Target (polyribonucleotide nucleotidyltransferase, bacterial): MDFGACVEILPGTEGLLHISQIAEERIANVTDVLKEGDELAVKVIEVDKTGRIRLSRKEVLIAQKAAKS
Starting binder (a nanobody of 118 residues): QVQLVESGGGLVQAGGSLRLSCAASRSILGFLVMGWYRQAPGKQRELVADIFSSGHLPYADSVKGRFTIARDNAKNTAYLQMNSLKPEDTAVYYCNADSGLPFEPPLWGQGTQVTVSS

Co-folded model of the target and the binder:
């Protein structure tokens, strides 16, 4: 059972998209929202000391919603 | 709380092999990436290999073709098969695991010593 997705943000470089960051609403299953190979808008919200890149789709959706109001 | 325990280190002659194990105290299904890092005396900790849940397997150039990372979700364990060992592979090897949760650091094991004699 997946708890998130690995997203290719550049050739050969993947970021980590935790299930909590996929949408504003609670997600029961990653596959209800995302499929392998999908293109999706994400924001880099952290790069840690080990070089792990942490992403958010939720932040993009929040920003898009704010821009419409 | 998940703990990671490395095992399989030791002393080996150059050209030999070792298999490191990283056993988790709970399911590893929640980790988007597990990896092996190493730190030799006087050097910074460096990536050896990662295994992403996507199947992406980045290796350090210095170990490509010699080391293989794998994970076994049923056993809650990641492995590093190290072949054709060289003295420059001598280091403390650390396992880590990362759920991808923002602003949470990855979990680290305590390390296992690998010493390769010439």
């Amino acid at each position: 059972m997946d708890f998130g997705a690995c997203v290719e943000i550049l050739p050969g470089t993947e970021g980590l998209l935790h299930i909590s960051q996929i949408a504003e609403e609670r997600i029961a299953n990653v596959t209800d929202v995302l499929k392998e190979g999908d293109e999706l808008a994400v924001k880099v919200i952290e790069v840690d000391k080990t070089g792990r890149i942490r992403l958010s789709r939720k932040e993009v959706l929040i920003a898009q919603k704010a821009a419409k109001s | 709380q998940v703990q990671l325990v490395e095992s399989g280190g030791g002393l080996v002659q150059a050209g030999g092999s070792l298999r490191l194990s990283c056993a988790a105290s709970r399911s590893i299904l929640g980790f988007l990436v597990m990896g092996w890092y190493r730190q030799a005396p006087g050097k910074q900790r460096e990536l050896v290999a990662d295994i992403f849940s996507s199947g992406h397997l980045p290796y350090a150039d210095s170990v490509k073709g010699r080391f293989t990372i794998a994970r076994d979700n049923a056993k809650n364990t990641a492995y590093l098969q190290m072949n054709s060992l060289k003295p420059e592979d001598t280091a403390v090897y650390y396992c880590n695991a990362d759920s991808g949760l923002p602003f949470e650091p990855p979990l680290w094991g305590q390390g296992t010593q690998v010493t390769v004699s010439s």

The target is a bacterial enzyme that helps break down RNA, and the chain shown may be only one domain of it. Everything below, structures and outcomes alike, was computed; no binding was measured in a laboratory. Residues are numbered sequentially along each chain.

In the starting model, the nanobody met the target with all three of its variable loops (CDRs) and some framework. Leu32 and Val33 in CDR1 and Phe52 in CDR2 packed around the target's Leu16, with Phe52 also reaching Cys6 and Glu14. Beside them, the binder's Ser54 hydrogen-bonded to the target's Glu14, and His56 to the backbone of Gly12. The target's Arg52 and Arg54 gave the site positive charge: the binder's Asp50 paired with Arg52, and Asp98 with both. Further along CDR3, Leu101 packed on the target's His18, Pro102 on Gln21 and Ile45, and Phe103 on Glu46.

Each mutant was built from the current lead, and replaced it only if predicted to be better.

## Mutant 1: Leu32 and Ser99

Leucine 32 to tryptophan and serine 99 to threonine were assessed together; the binder was predicted to fall far short of the current lead. Leu32, in CDR1, had packed on the target's Gly4 and Leu16, while Ser99, in CDR3, made only slight contact with His18. The mutant's model never settled on a trustworthy placement, so its new contacts can't be read. Tryptophan's bulk may have been too much for the space leucine filled.

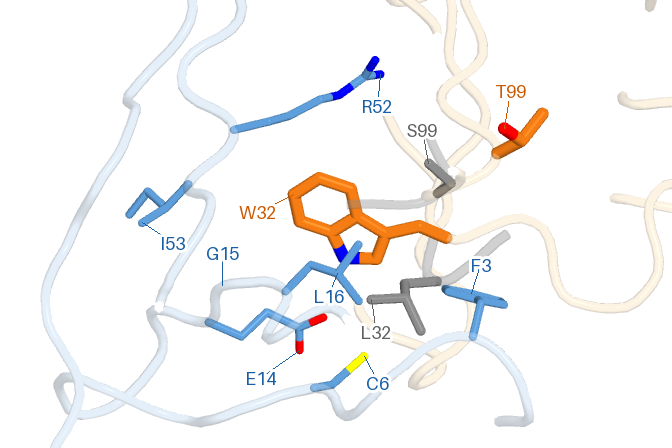
Leucine 32 to tryptophan and serine 99 to threonine, with the old side chains gray, the new ones orange and the target's residues, including Leu16 and Arg52, blue. In every panel, a dashed line is a polar contact in that particular model; the text goes by what most predictions agree on, which may be fewer bonds.

## Mutant 2: Gly100 and Phe103

Predicted affinity after glycine 100 to serine and phenylalanine 103 to tryptophan stood far below that of the current lead. Both residues sit in CDR3. Gly100 had brushed the target's Leu16, His18 and Arg54; Phe103 had packed on Glu46 and hydrogen-bonded to it through its own backbone. Again no reliable placement emerged. The added size at both positions may have disturbed the loop, but the model can't say which substitution mattered.

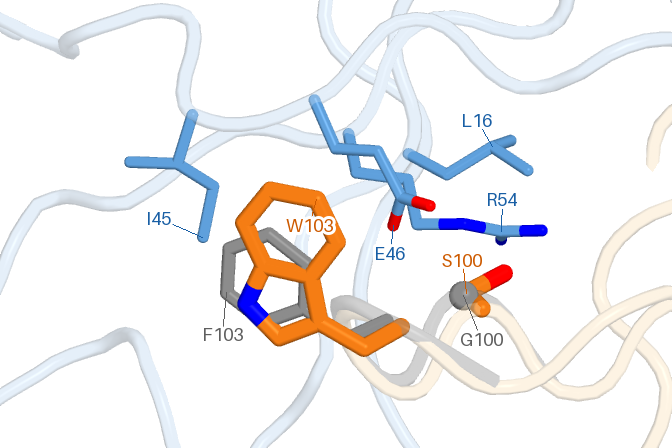
Phenylalanine 103 to tryptophan and glycine 100 to serine, near the target's Leu16, Ile45, Glu46 and Arg54.

## Mutant 3: Leu32 and Ser54

The summary for leucine 32 to valine with serine 54 to asparagine was a predicted setback. Val32 still packed on the target's Gly4 and Leu16. In CDR2, Asn54 kept serine's hydrogen bond to Glu14 and added packing on Cys6. What disappeared was a neighbor's contact: the binder's His56 no longer hydrogen-bonded to the backbone of Gly12. The larger asparagine may have shifted CDR2 slightly, at His56's expense.

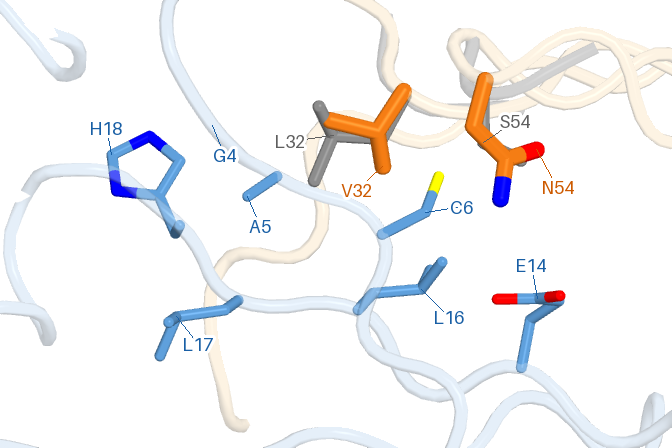
Leucine 32 to valine and serine 54 to asparagine, near the target's Gly4, Cys6, Glu14 and Leu16.

## Mutant 4: Leu32 and Asp50

If the binder were given leucine 32 to tryptophan and asparagine in place of aspartate 50, it would likely bind the target much worse, according to the prediction. Asp50, in CDR2, had formed a salt bridge with the target's Arg52. Asparagine is similar in size but carries no charge, so it can't replace that pairing. The model found no dependable pose, leaving the two substitutions' effects tangled.

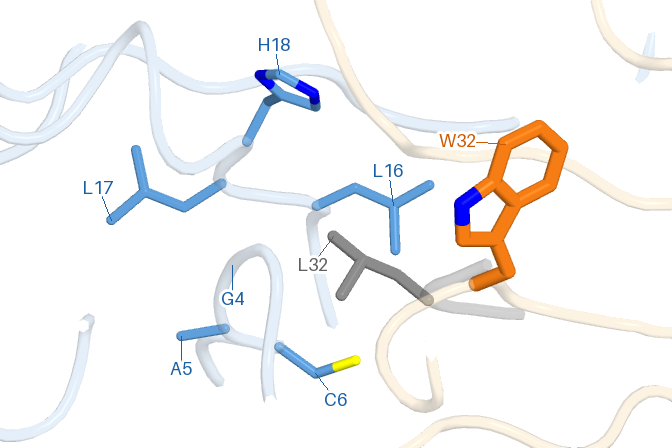
Leucine 32 to tryptophan, laid onto the earlier design's pose, near the target's Gly4, Cys6 and Leu16.

## Mutant 5: Ser54 and Leu101

Once serine 54 to glutamate and leucine 101 to tyrosine were made, the interaction with the target was predicted to be weakened. Tyr101, in CDR3, still packed on the target's His18, as leucine had. Glu54 packed on Cys6 but lost serine's hydrogen bond to Glu14, and now held a negative charge close to that negative residue. Repulsion between the two is a likely contributor.

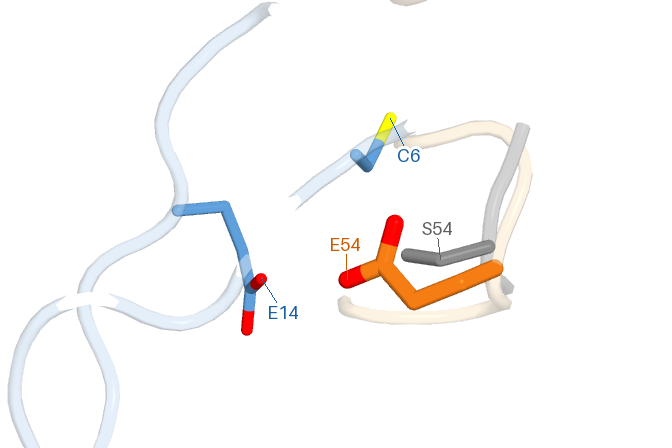
Serine 54 to glutamate, near the target's Cys6 and Glu14.

## Mutant 6: Asn96 and Phe103

With asparagine 96 to tyrosine and phenylalanine 103 to histidine assessed together, the binder was predicted to underperform the current lead. In CDR3, Tyr96 kept asparagine's hydrogen bond to the target's Arg52 and packed on it too. His103 kept the backbone hydrogen bond to Glu46 but lost phenylalanine's packing there. Elsewhere, the binder's Tyr37 traded its hydrogen bond to Arg52 for one to the backbone of Thr50, Asp98 lost its salt bridge with Arg52, and His56 lost its bond to Gly12. The gains at Tyr96 apparently didn't cover those losses.

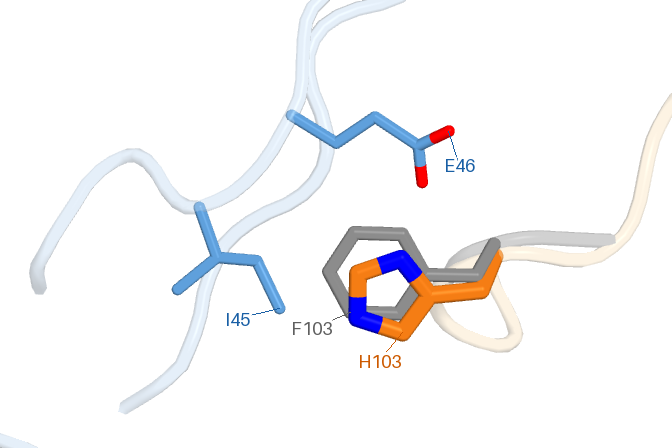
Phenylalanine 103 to histidine, near the target's Ile45 and Glu46.

## Mutant 7: Asp50 and Leu101

Affinity after aspartate 50 to glutamine and leucine 101 to tyrosine was predicted to stand below that of the current lead. Tyr101 again packed on the target's His18. Gln50, however, only grazed Arg52, where aspartate had formed a salt bridge. Glutamine is longer and polar but uncharged, so the lost charge pairing is a plausible reason, though the tyrosine may have contributed.

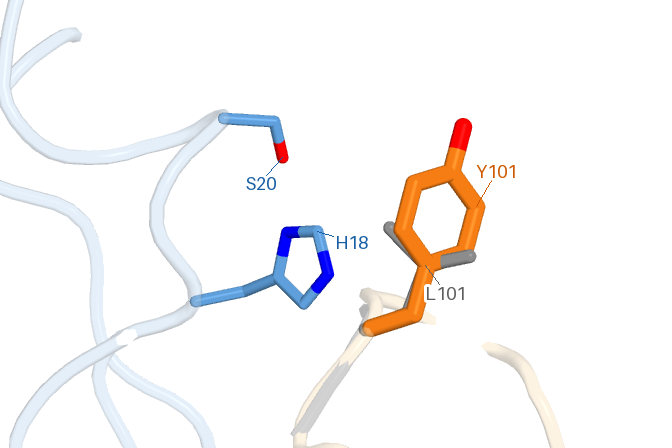
Leucine 101 to tyrosine, near the target's His18 and Ser20.

## Mutant 8: Pro102 and Pro106

For proline 102 to aspartate and proline 106 to glutamate, the summary was a setback, again as predicted. In CDR3, Asp102 still packed on the target's Ile45 but no longer on Gln21. Glu106 turned a slight contact into a hydrogen bond to Thr50 and a salt bridge with Arg54, yet also sat close to the like-charged Asp48. The binder's Glu104 lost its backbone hydrogen bond to Arg54. Placing a charged residue against greasy Ile45 probably didn't help.

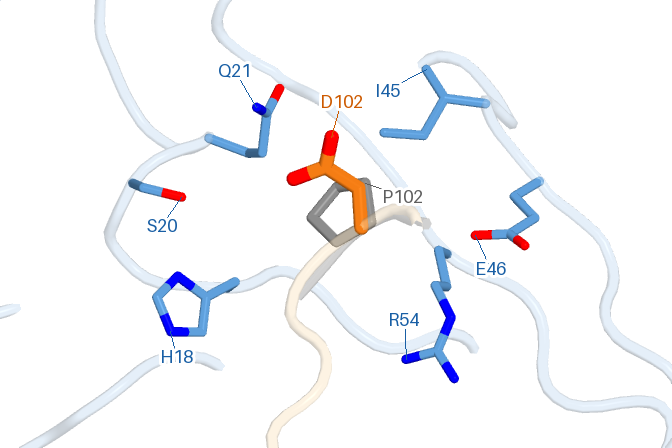
Proline 102 to aspartate, near the target's Gln21, Ile45, Glu46 and Arg54.

## Mutant 9: Asp50 and Gly100

If the binder were given aspartate 50 to asparagine and glycine 100 to serine, the prediction was that it would bind the target much worse. The first substitution removed the charge that had paired with the target's Arg52; the second added a side chain where glycine had only brushed Leu16, His18 and Arg54. No credible pose came out, so the contacts can't divide the blame.

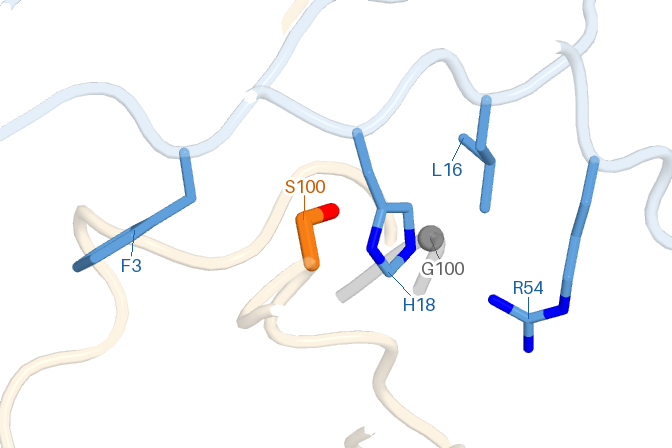
Glycine 100 to serine, near the target's Phe3, Leu16, His18 and Arg54.

## Mutant 10: Val33 and Phe103

Once valine 33 to glycine and phenylalanine 103 to isoleucine were made, the interaction with the target was predicted to be severely undermined. Val33, in CDR1, had packed on the target's Leu16 and Arg52, and glycine has no side chain to do that. Isoleucine stays greasy at 103 but gives up the aromatic ring that had packed on Glu46. The placement was too uncertain to show which loss mattered more.

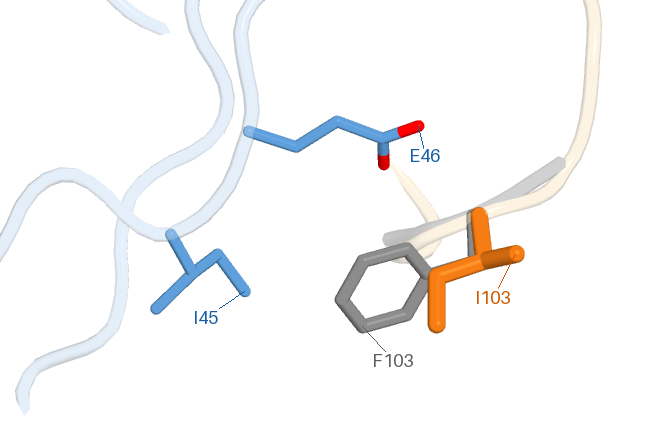
Phenylalanine 103 to isoleucine, near the target's Ile45 and Glu46.

## Mutant 11: Ser53 and Pro106

Serine 53 to asparagine and proline 106 to glycine were assessed together, and the binder was predicted to outperform the current lead. Both were carried forward. In CDR2, Asn53 made light contact with the target's Gly4 as well as Cys6. In CDR3, Gly106 touched only Arg54, where proline had also brushed Asp48, Thr50 and Arg52. The binder's Tyr37 and Asp98 even lost their polar contacts with Arg52. The listed contacts therefore don't explain the gain, or show which substitution brought it.

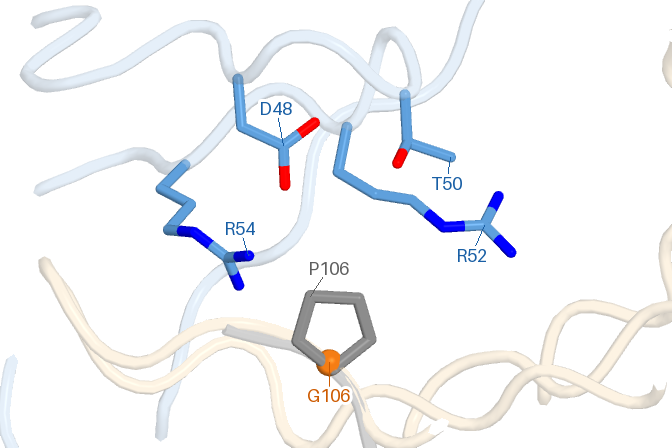
Proline 106 to glycine, near the target's Asp48, Thr50, Arg52 and Arg54.

## Mutant 12: Asp50 and Phe52

Predicted affinity after aspartate 50 to serine and phenylalanine 52 to tryptophan stood far below that of the new current lead. Trp52 still packed on the target's Cys6, Glu14 and Leu16, but Ser50 held no steady contact. The binder's Asp98 regained a salt bridge with Arg52, while His56 lost its hydrogen bond to the backbone of Gly12. Asp98's gain evidently didn't make up for the changes, perhaps because serine can't supply Asp50's charge.

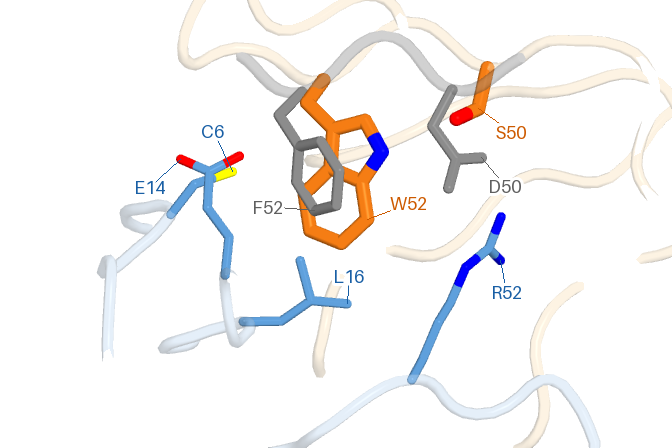
Phenylalanine 52 to tryptophan and aspartate 50 to serine, near the target's Cys6, Glu14, Leu16 and Arg52.

## Mutant 13: Leu29 and Phe103

The summary for leucine 29 to aspartate with phenylalanine 103 to glutamate was a predicted setback. In CDR1, Asp29 packed on the target's Phe3, which leucine had scarcely met. Glu103, though, lost both the packing and the backbone hydrogen bond at Glu46. Putting a negative side chain beside a negative target residue is a likely part of the problem.

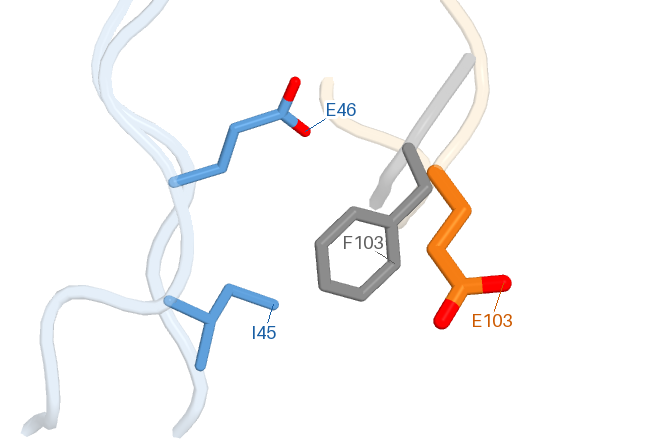
Phenylalanine 103 to glutamate, near the target's Ile45 and Glu46.

## Mutant 14: Val33 and Ser54

If the binder were given valine 33 to leucine and serine 54 to proline, it would likely bind the target much worse, by this prediction. Leucine is larger than the valine that had packed on the target's Leu16 and Arg52. Proline lacks the hydroxyl group of Ser54, which had hydrogen-bonded to Glu14. Either could have hurt, but the model offered no firm pose to judge by.

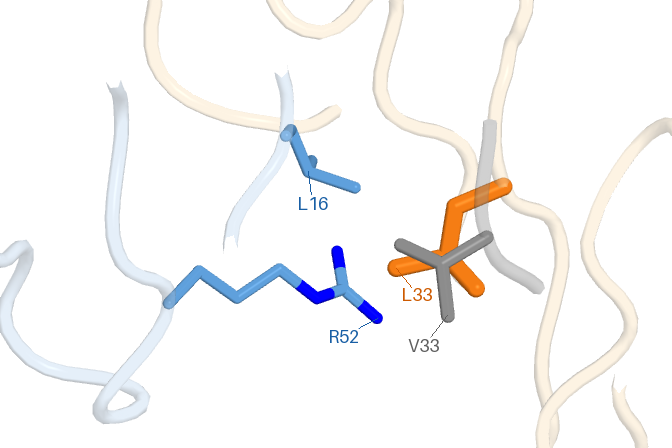
Valine 33 to leucine, near the target's Leu16 and Arg52.

## Mutant 15: Ser54 and Leu101

Once serine 54 to threonine and leucine 101 to tyrosine were made, the interaction with the target was predicted to be greatly weakened. Yet Thr54 kept the hydrogen bond to the target's Glu14, and Tyr101 still packed on His18. The contacts don't account for so large a drop.

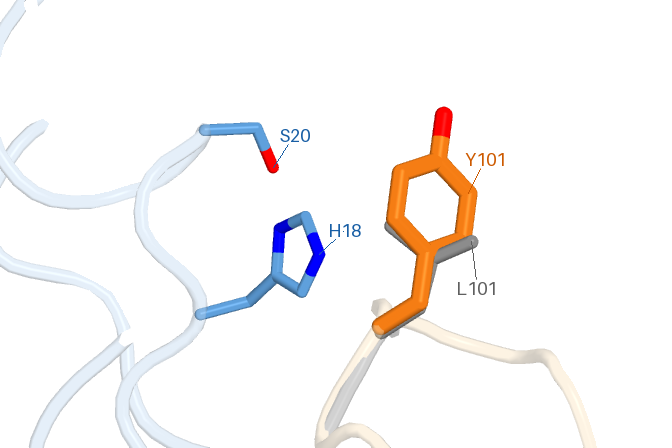
Leucine 101 to tyrosine, near the target's His18 and Ser20.

## Mutant 16: Gly30 and Asp98

Glycine 30 to phenylalanine and aspartate 98 to methionine were assessed as a pair; the binder was predicted to underperform the current lead. In CDR1, Phe30 packed on the target's Phe3, which glycine had barely met. Met98 packed on Leu16, Arg52 and Arg54, but gave up aspartate's salt bridge with Arg54. The binder's Tyr37 also gained packing on Arg52, and Leu101 a backbone hydrogen bond to Arg54. More contact didn't bring a better prediction, possibly because the negative charge was gone.

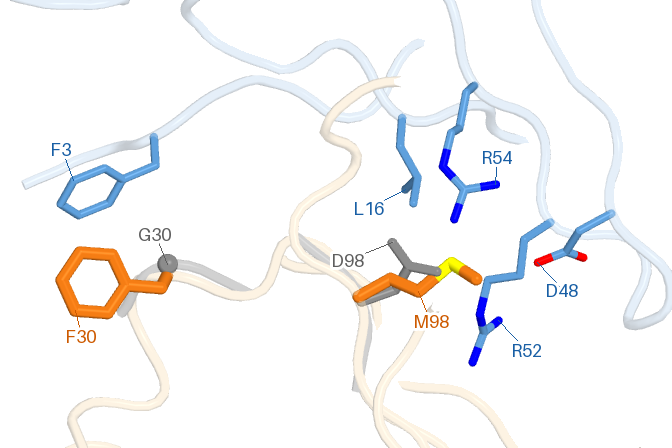
Aspartate 98 to methionine and glycine 30 to phenylalanine, near the target's Phe3, Leu16, Arg52 and Arg54.

## Mutant 17: Gly30 and Pro102

Affinity after glycine 30 to tyrosine and proline 102 to leucine was predicted to stand above that of the current lead, and both substitutions were carried forward. Tyr30 packed on the target's Phe3. Leu102 kept proline's packing on Gln21 and Ile45 and extended it to Arg54, while the neighboring Phe103 gained packing on Ile45. Extra greasy and aromatic contact is a reasonable explanation, though the two substitutions weren't separated.

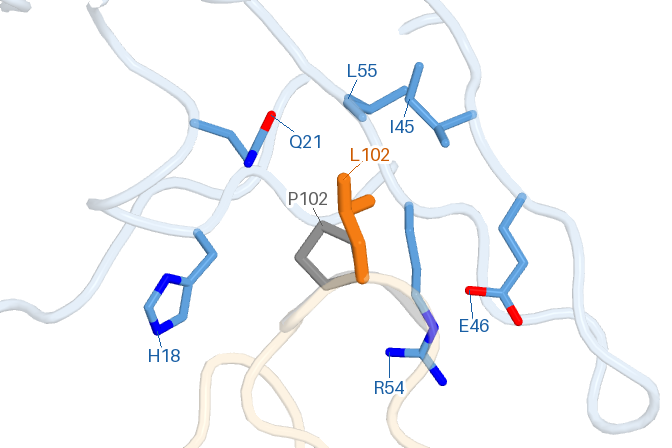
Proline 102 to leucine, near the target's Gln21, Ile45, Glu46 and Arg54.

## Mutant 18: Ser54 and His56

For serine 54 to valine and histidine 56 to serine, the summary was a large predicted setback. Val54 lost the hydrogen bond to the target's Glu14 and only skimmed Cys6. Ser56 lost histidine's hydrogen bond to the backbone of Gly12 and most of its contact with Glu14. The binder's Tyr37 regained a hydrogen bond to Arg52, but this edge of the site had probably given up too much polar contact.

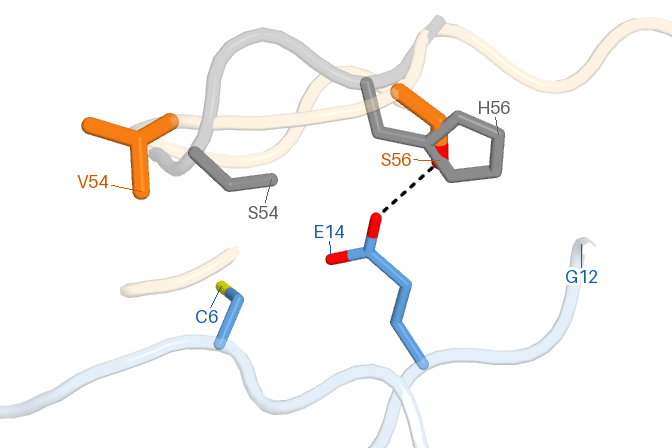
Histidine 56 to serine and serine 54 to valine, near the target's Cys6, Gly12 and Glu14.

## The final design

The overall best was therefore mutant 17, carrying Tyr30, Asn53, Leu102 and Gly106. It was predicted to be far better than the starting binder, with moderate confidence in its modelled interface. There, Asn53 also hydrogen-bonded to the backbone of the target's Gly4.

Final binder: QVQLVESGGGLVQAGGSLRLSCAASRSILYFLVMGWYRQAPGKQRELVADIFNSGHLPYADSVKGRFTIARDNAKNTAYLQMNSLKPEDTAVYYCNADSGLLFEPGLWGQGTQVTVSS

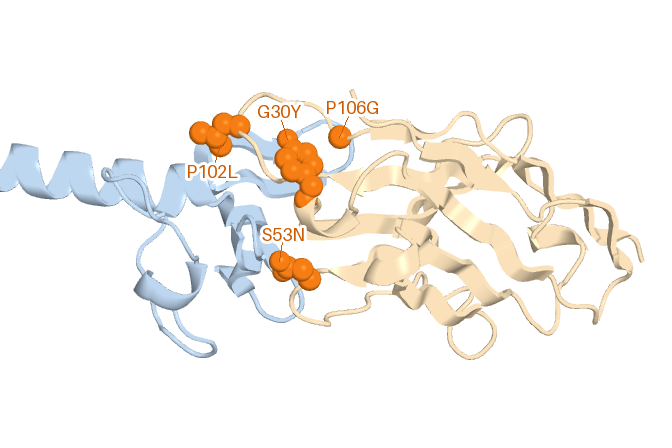
The whole final complex, with the target pale blue, the binder pale orange and the side chains that differ from the start shown as orange spheres.

## What this target wants from a binder

Substitutions always came in pairs, so these lessons are what the predictions favor, not proven effects of single residues.

Around the target's Leu16, they favor keeping compact, greasy Leu32 and Val33 and aromatic Phe52. Tryptophan at 32 or 52, and glycine or leucine at 33, all appeared in mutants that fared much worse; valine at 32 came with a smaller drop.

Facing Arg52 and Arg54, they favor negative charge. Asparagine, glutamine and serine all failed to improve on Asp50, and methionine in place of Asp98 also came with a loss. Near the target's Glu14, small, polar Ser54 beside His56 looks best. Glutamate there adds like charge, but even threonine, which kept the hydrogen bond, came with a large unexplained drop.

In CDR3, Phe103 seems worth keeping: tryptophan, histidine, isoleucine and glutamate all accompanied losses. So did every tyrosine at 101, despite its packing on His18, and every serine at 100, which argues for leaving Leu101 and Gly100 alone. Position 102 suits greasy leucine better than charged aspartate, which fits its place against Ile45.

An aromatic residue at 30 can reach the target's Phe3, but only tyrosine came with a gain; phenylalanine arrived alongside the loss of Asp98. Asn53 and Gly106 are favored as a pair, for reasons the contacts leave open. Above all, more contact was no guarantee of a better prediction: the safer course is to add greasy contact at the edges while leaving the charged and polar partners in place.